A largely nonpolar patch of β-strand, edged by hydroxyl groups and acidic side chains, poses a mixed problem for a binder: it must cover greasy surface without leaving polar groups poorly matched. The target here was a PqqD family protein from a Deltaproteobacteria bacterium, and the binder was a nanobody. Every structure and outcome below was computed by a model; the effects are plausible, but none has been measured.

Target sequence: MRDPPERRNPVKQECERFSPDTIVQATPGKTFSAVEDEVVILDLEKGTYFALDEVGRFVWERLQAPKGVEELEAAILETYEVEPDVCRNDLLELLADLDRQGLIEIVE

Starting nanobody sequence: QVQLVETGGGLVQPGGSLRLSCTASGFTFSKSIMTWYRQAPGKQRELVAVIFPDPDVTNYTDSVRGRFTISRDNTKNMVYLQMNSLKPEDTAVYYCNVFPSDSWGQGTQVTVSS

Backbone model:
Amino acid sequence: MRDPPERRNPVKQECERFSPDTIVQATPGKTFSAVEDEVVILDLEKGTYFALDEVGRFVWERLQAPKGVEELEAAILETYEVEPDVCRNDLLELLADLDRQGLIEIVE
Amino acid sequence: QVQLVETGGGLVQPGGSLRLSCTASGFTFSKSIMTWYRQAPGKQRELVAVIFPDPDVTNYTDSVRGRFTISRDNTKNMVYLQMNSLKPEDTAVYYCNVFPSDSWGQGTQVTVSS
Repeated sequence: MRDPPERRNPVKQECERFSPDTIVQATPGKTFSAVEDEVVILDLEKGTYFALDEVGRFVWERLQAPKGVEELEAAILETYEVEPDVCRNDLLELLADLDRQGLIEIVE
Repeated sequence: QVQLVETGGGLVQPGGSLRLSCTASGFTFSKSIMTWYRQAPGKQRELVAVIFPDPDVTNYTDSVRGRFTISRDNTKNMVYLQMNSLKPEDTAVYYCNVFPSDSWGQGTQVTVSS
């Protein structure tokens, strides 16, 4: 399960912190595994868990090494039938959610 | 209809070993994430260990890492906790659970005392 997305009144949204050149990676030390077409990520230190759907799992698995936001977007577009604008917006929202939960970190 | 029955607790001296067993029903066990929790007197229940449907994917709280081993047998719908090098601080009622259920069994008491 994951928390619902949040929006902030005119202050920059967390998703605006991710430019196409931004490099991100999964925070080390999380236990995760595939469950059917999803992935479940467990944070034993915080006692929390997160489940990601098929596309989120695809992104999470690639984030086990540093990846650029533009690189992730391109990989999604190559794999799934989705409009580029929808892909970008959904990817940025996903990254913002993961960042809020401490599951990814920006690498420079 | 989740049912969880813990067994194998007992009184043991420090440095000793115990193996806990959990029989589970009411869900698809082989696709489940199984957990062990413990609750010491006057404390909140805490997560001890987790095992995913892939039995090689496990994790432990730091206080038991290297001493406890979680395992599962999908043919018998059982999950186990092998507890070695037991310390008085491990004294608690131990519960298994299927993540993310709010259903709990009665637990099994582990007492480590001189």

Residues are numbered sequentially along each chain, not by an antibody scheme. On the target, Phe32, Val35, Val40, Leu42 and Tyr49 supplied much of the nonpolar surface, Thr31 and Ser33 offered hydroxyls, and Glu36 and Glu38 carried negative charge. In the starting model, the binder's Phe52 lay across Thr31, Phe32, Ser33 and Val40, while its Asn59 hydrogen-bonded to Thr31. Each mutant was compared with the parent, the best design so far.

## Mutant 1: P100R

Assuming the binder acquired P100R, its complex with the target was predicted to be far more stable. The mutation was carried forward. Position 100 is in CDR3, where proline had rested against the target's Tyr49. Arginine instead formed a salt bridge with the target's Glu38. Pairing opposite charges probably accounts for much of the gain, though binder residues Ile33 and Thr35 also acquired contacts with Tyr49.

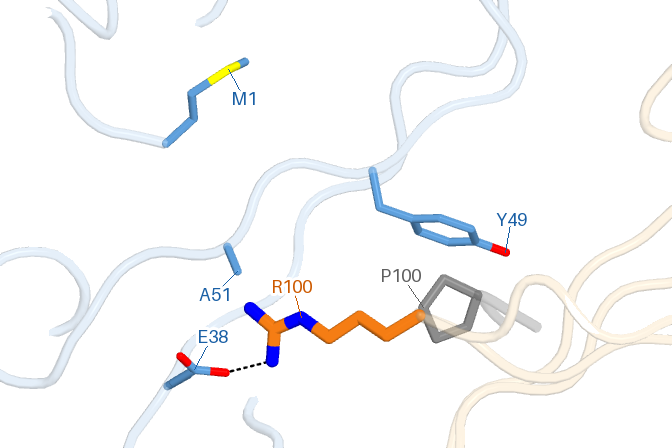
P100R near the target's Glu38 and Tyr49, with the old side chain in gray, the new one in orange and target residues in blue. Throughout, dashed lines are the polar contacts of just the one model drawn; the text goes by what most predictions agree on, which may be fewer bonds.

## Mutant 2: P53D and F99Y

Were the parent to take on P53D and F99Y, the predicted result would be essentially no change in binding. Neither was kept. In CDR2, Pro53 had packed against the target's Val35; Asp53 hydrogen-bonded to Ser33 instead. In CDR3, Tyr99 kept phenylalanine's contacts with Val40 and Tyr49. One nonpolar contact traded for one polar contact may roughly balance, but the pair was not separated.

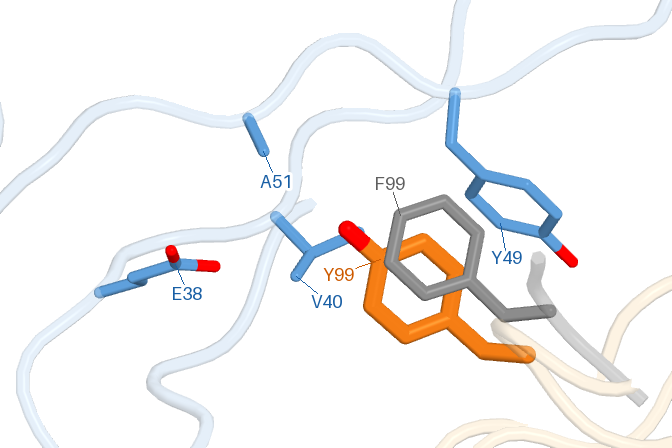
F99Y beside the target's Val40 and Tyr49.

## Mutant 3: F52H

F52H was predicted to be highly unfavorable for binding, and the parent stayed as it was. Phe52, in CDR2, had covered the target's Thr31, Phe32, Ser33 and Val40. With histidine there, the model found no dependable placement for the complex, so no new contacts can be read. Histidine is more polar than phenylalanine, which may suit this largely nonpolar surface less well.

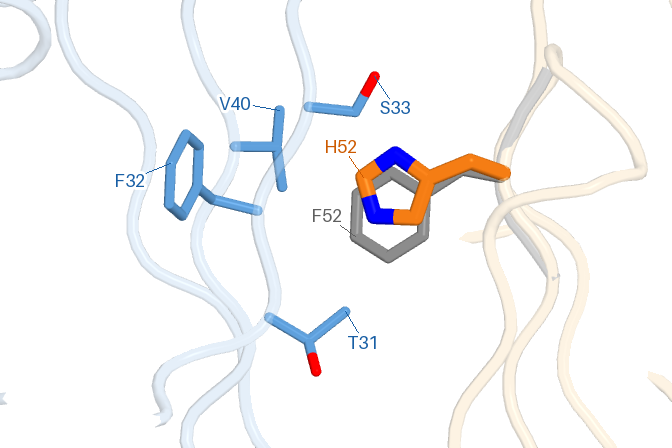
F52H laid onto the parent's pose, near the target's Phe32 and Val40.

## Mutant 4: N59H

Predicted binding by the N59H variant trailed that of the parent by a wide margin, so asparagine was retained. Asn59, in CDR2, had hydrogen-bonded to the target's Thr31 and touched Leu42. The histidine version gave no trustworthy arrangement. Its larger ring may be harder to accommodate than the compact asparagine, but the model offers no contacts to confirm this.

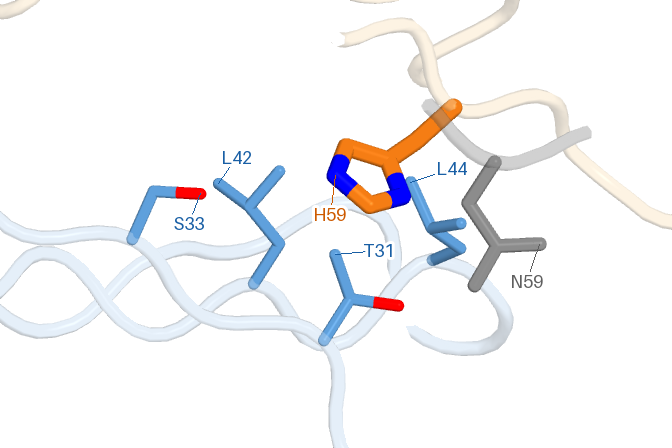
N59H near the target's Thr31 and Leu42.

## Mutant 5: I33M

Assuming the binder acquired I33M, the complex was predicted to be more stable, and the mutation joined the parent. Ile33, in CDR1, had packed against the target's Val35, Val40 and Tyr49. Methionine held all of these and added Leu42. Its longer nonpolar side chain plausibly helped it reach further. Nearby, Phe52 gained Val35 and Leu42 while losing Thr31, and Val57 came to rest on Ser33.

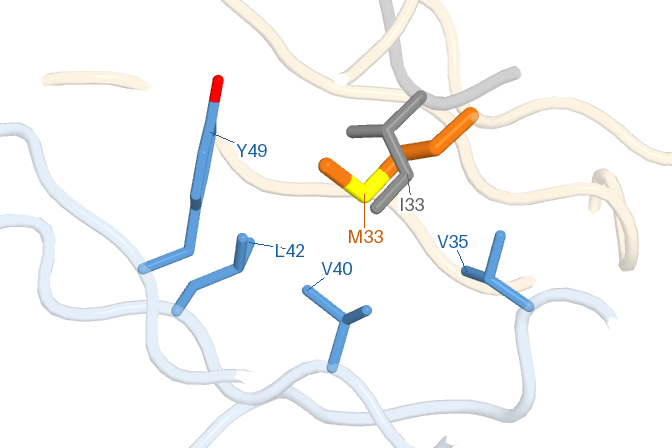
I33M among the target's Val35, Val40, Leu42 and Tyr49.

## Mutant 6: V57S

Were the parent to take on V57S, the predicted result would be a large loss of binding. Valine was kept. Val57, in CDR2, had packed against the target's Ser33; the smaller serine made only marginal contact there. Lost nonpolar bulk is a likely contributor. Binder residue Met33 also let go of Leu42, although Leu47 picked up Tyr49.

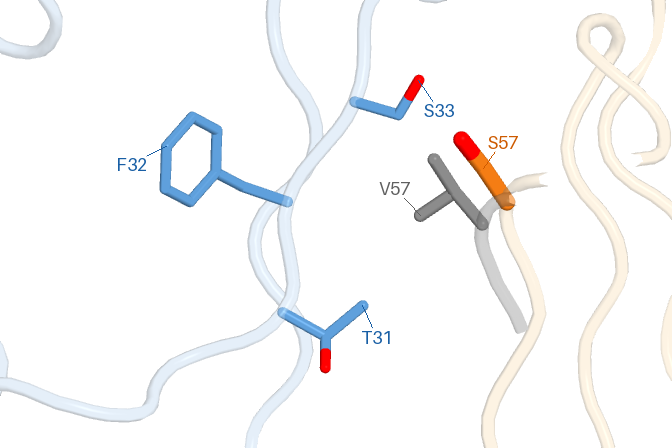
V57S beside the target's Ser33.

## Mutant 7: M34L and F99M

Together, M34L and F99M were predicted to be favorable for binding, and both were carried forward. Residue 34, in CDR1, had no lasting contact with the target before or after. In CDR3, Met99 preserved phenylalanine's packing on Val40 and Tyr49. Elsewhere, Arg100 gained a hydrogen bond from its backbone to Tyr49 and Leu47 regained Gly47, while Met33 lost Leu42. These contacts do not show which mutation brought the improvement.

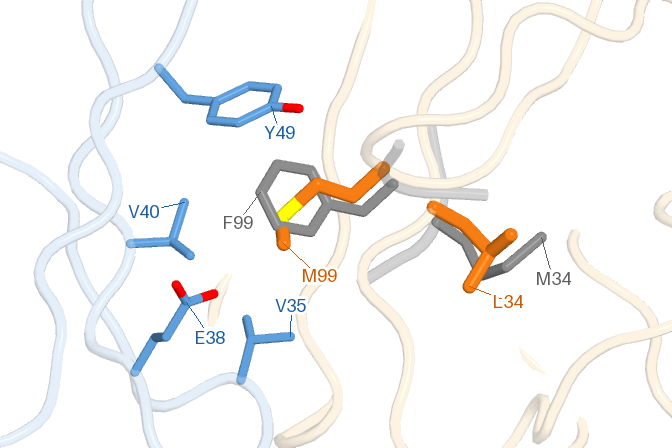
F99M and M34L, with the target's Val40 and Tyr49.

## Mutant 8: F52V and N59D

Predicted binding by the F52V and N59D variant fell far behind that of the parent, and neither mutation was adopted. By now Phe52 spanned the target's Phe32, Ser33, Val35, Val40 and Leu42; Val52 kept only Ser33. Asp59 retained Leu44 but lost both the hydrogen bond and the packing that asparagine had made with Thr31. Valine's smaller size probably left nonpolar surface uncovered, though the two effects cannot be divided.

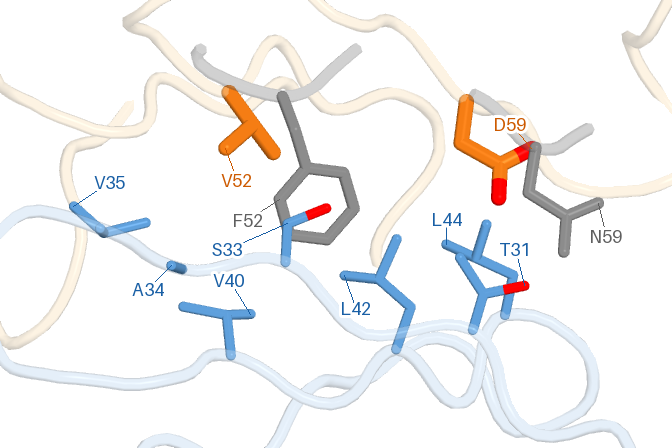
F52V and N59D near the target's Thr31, Val40, Leu42 and Leu44.

## Mutant 9: F52L and R100A

Assuming the binder acquired F52L and R100A, the complex was predicted to be far less stable. The parent was unchanged. The mutations replaced the broad CDR2 phenylalanine and the CDR3 arginine that was bridged to the target's Glu38. No reliable arrangement emerged. Alanine cannot supply arginine's charge, and leucine lacks an aromatic ring, but the share owed to each is unknown.

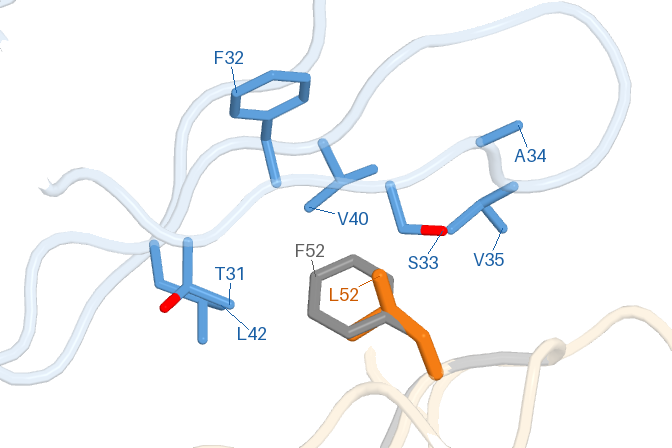
F52L laid onto the parent's pose, near the target's Phe32, Val35, Val40 and Leu42.

## Mutant 10: V57D

Were the parent to take on V57D, the predicted result would be a loss of binding, so Val57 stayed. Aspartate replaced valine's packing on the target's Ser33 with a hydrogen bond to the same residue. Meanwhile, Phe52 lost Phe32, and Asn59 lost its contacts with Thr31. The new polar contact apparently did not repay the losses around it.

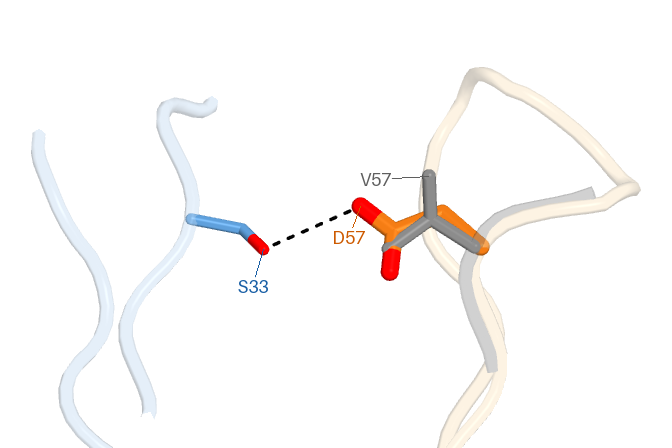
V57D beside the target's Ser33, with the old binder laid onto the new pose.

## Mutant 11: M33W and F52K

M33W and F52K were together predicted to be highly unfavorable for binding, and neither entered the parent. Met33 had packed against the target's Val40 and Tyr49, beside the broad patch covered by Phe52. The model could not place the double mutant with confidence. A charged lysine is a poor match for nonpolar surface, but tryptophan's bulk may also have contributed.

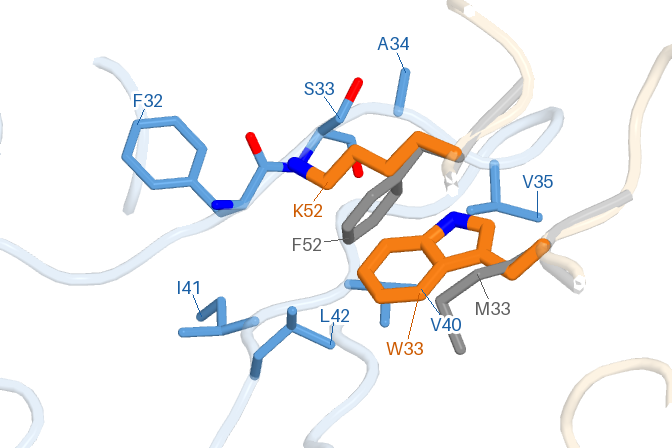
F52K and M33W laid onto the parent's pose, near the target's Phe32, Val35, Val40 and Leu42.

## Mutant 12: V50E

Predicted binding by the V50E variant trailed that of the parent by a wide margin, and valine remained. Val50, in CDR2, had packed on the target's Leu42. With glutamate, no convincing pose was recovered. Placing a negative charge against a leucine is chemically unfavorable, which is the likeliest simple explanation.

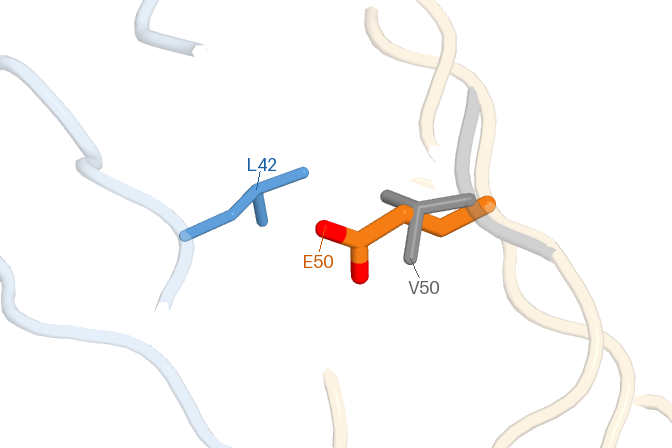
V50E laid onto the parent's pose, near the target's Leu42.

## Mutant 13: P53K and R100Y

Assuming the binder acquired P53K and R100Y, the complex was predicted to be far less stable, and both were set aside. Pro53 had rested on the target's Val35, while Arg100 had bridged to Glu38 and hydrogen-bonded to Tyr49 through its backbone. The modelled complex was too uncertain to interpret. Tyrosine could not replace arginine's positive charge, but lysine's contribution was not isolated.

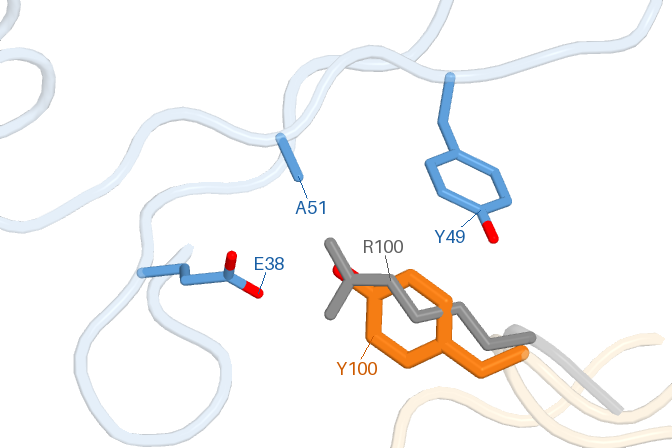
R100Y laid onto the parent's pose, near the target's Glu38 and Tyr49.

## Mutant 14: F52M

Were the parent to take on F52M, the predicted result would be a large loss of binding. Phenylalanine stayed. Met52 still met the target's Ser33, Val40 and Leu42 but gave up Phe32 and Val35, and neighboring Val57 lost Ser33. Methionine is nonpolar but not aromatic, so hydrophobicity alone seems insufficient here.

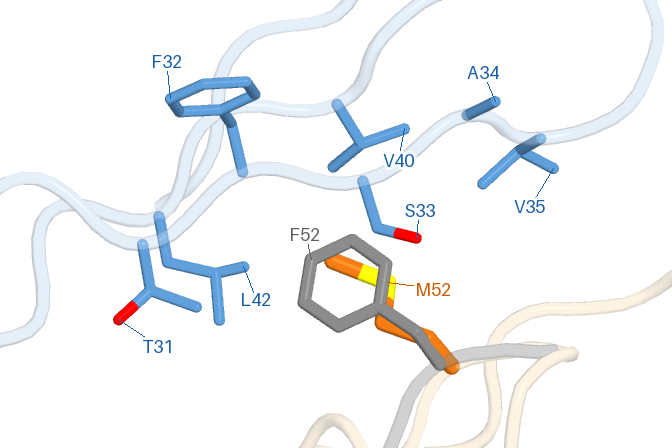
F52M among the target's Phe32, Ser33, Val35, Val40 and Leu42.

## Mutant 15: K31R

K31R was predicted to be neutral for binding, and the parent kept its lysine. Position 31 lies in CDR1, where both lysine and arginine packed against the target's Glu36. The two share a positive charge, which probably explains why the exchange mattered so little.

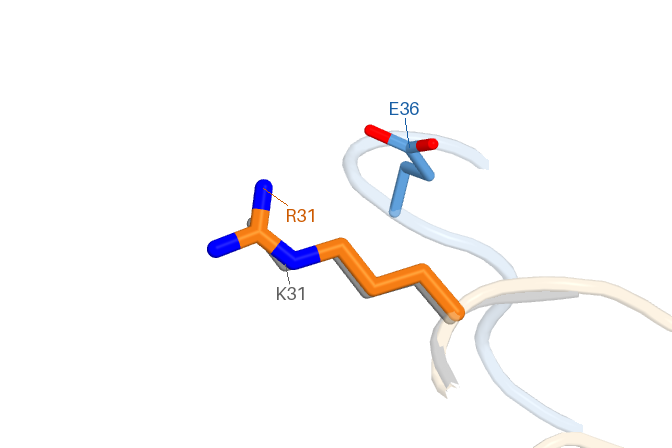
K31R beside the target's Glu36.

## Mutant 16: F52Y

Predicted binding by the F52Y variant fell far short of that of the parent, which therefore stood. Tyr52 kept the target's Ser33 and Val35 but lost Phe32, Val40 and Leu42. Val57 also lost Ser33, and Asn59 lost Thr31. Tyrosine retains the aromatic ring but adds a polar hydroxyl, which may be unwelcome against this nonpolar patch.

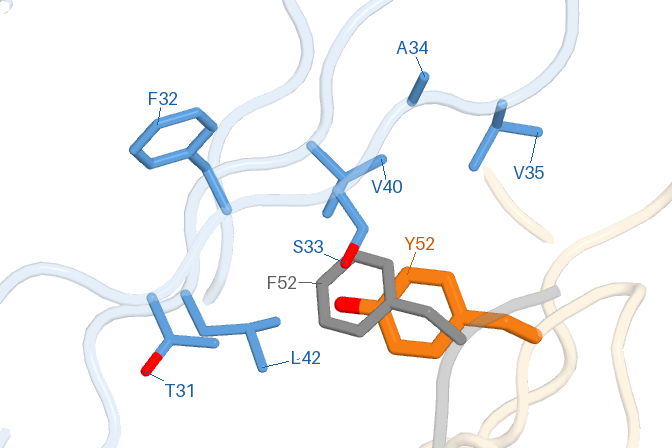
F52Y among the target's Phe32, Ser33, Val35, Val40 and Leu42.

## The final design

The best design overall was the parent established by mutant 7. It combined P100R, I33M, M34L and F99M, and its binding was predicted to be far better than that of the starting nanobody.

Final nanobody sequence: QVQLVETGGGLVQPGGSLRLSCTASGFTFSKSMLTWYRQAPGKQRELVAVIFPDPDVTNYTDSVRGRFTISRDNTKNMVYLQMNSLKPEDTAVYYCNVMRSDSWGQGTQVTVSS

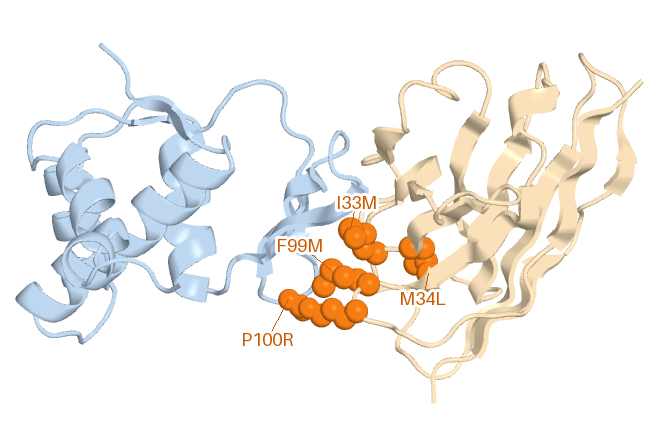
The whole final complex, with the target in pale blue, the binder in pale orange and the side chains that differ from the start as orange spheres.

## What this target wants from a binder

The predictions favor phenylalanine at binder position 52 above all. It spans Phe32, Ser33, Val35, Val40 and Leu42 on the target, and no replacement held up: histidine, methionine and tyrosine failed alone, while valine, leucine and lysine failed alongside other mutations. Around it, the predictions favor valine at 57 and 50. Serine or aspartate at 57 and glutamate at 50 are best avoided, even though Asp57 gained a hydrogen bond.

At position 33, a long, flexible nonpolar side chain such as methionine is favored; tryptophan remains unresolved because it was tried only with F52K. Position 99 looks more tolerant, since phenylalanine, tyrosine and methionine all made the same contacts, though both replacements were tested in pairs.

Polar chemistry appears to pay where it has a matching partner. Arginine at 100 is favored opposite Glu38, a gain seen when it was introduced alone. Asparagine at 59 suits Thr31; histidine is disfavored, and aspartate is doubtful. Either lysine or arginine seems to serve at 31, beside Glu36. Position 53 stays open, because its mutations were never tested alone. In short, the predictions favor broad nonpolar cover at the center, positive charge facing the glutamates, and no polar or charged substitutions where the binder must pack against greasy surface.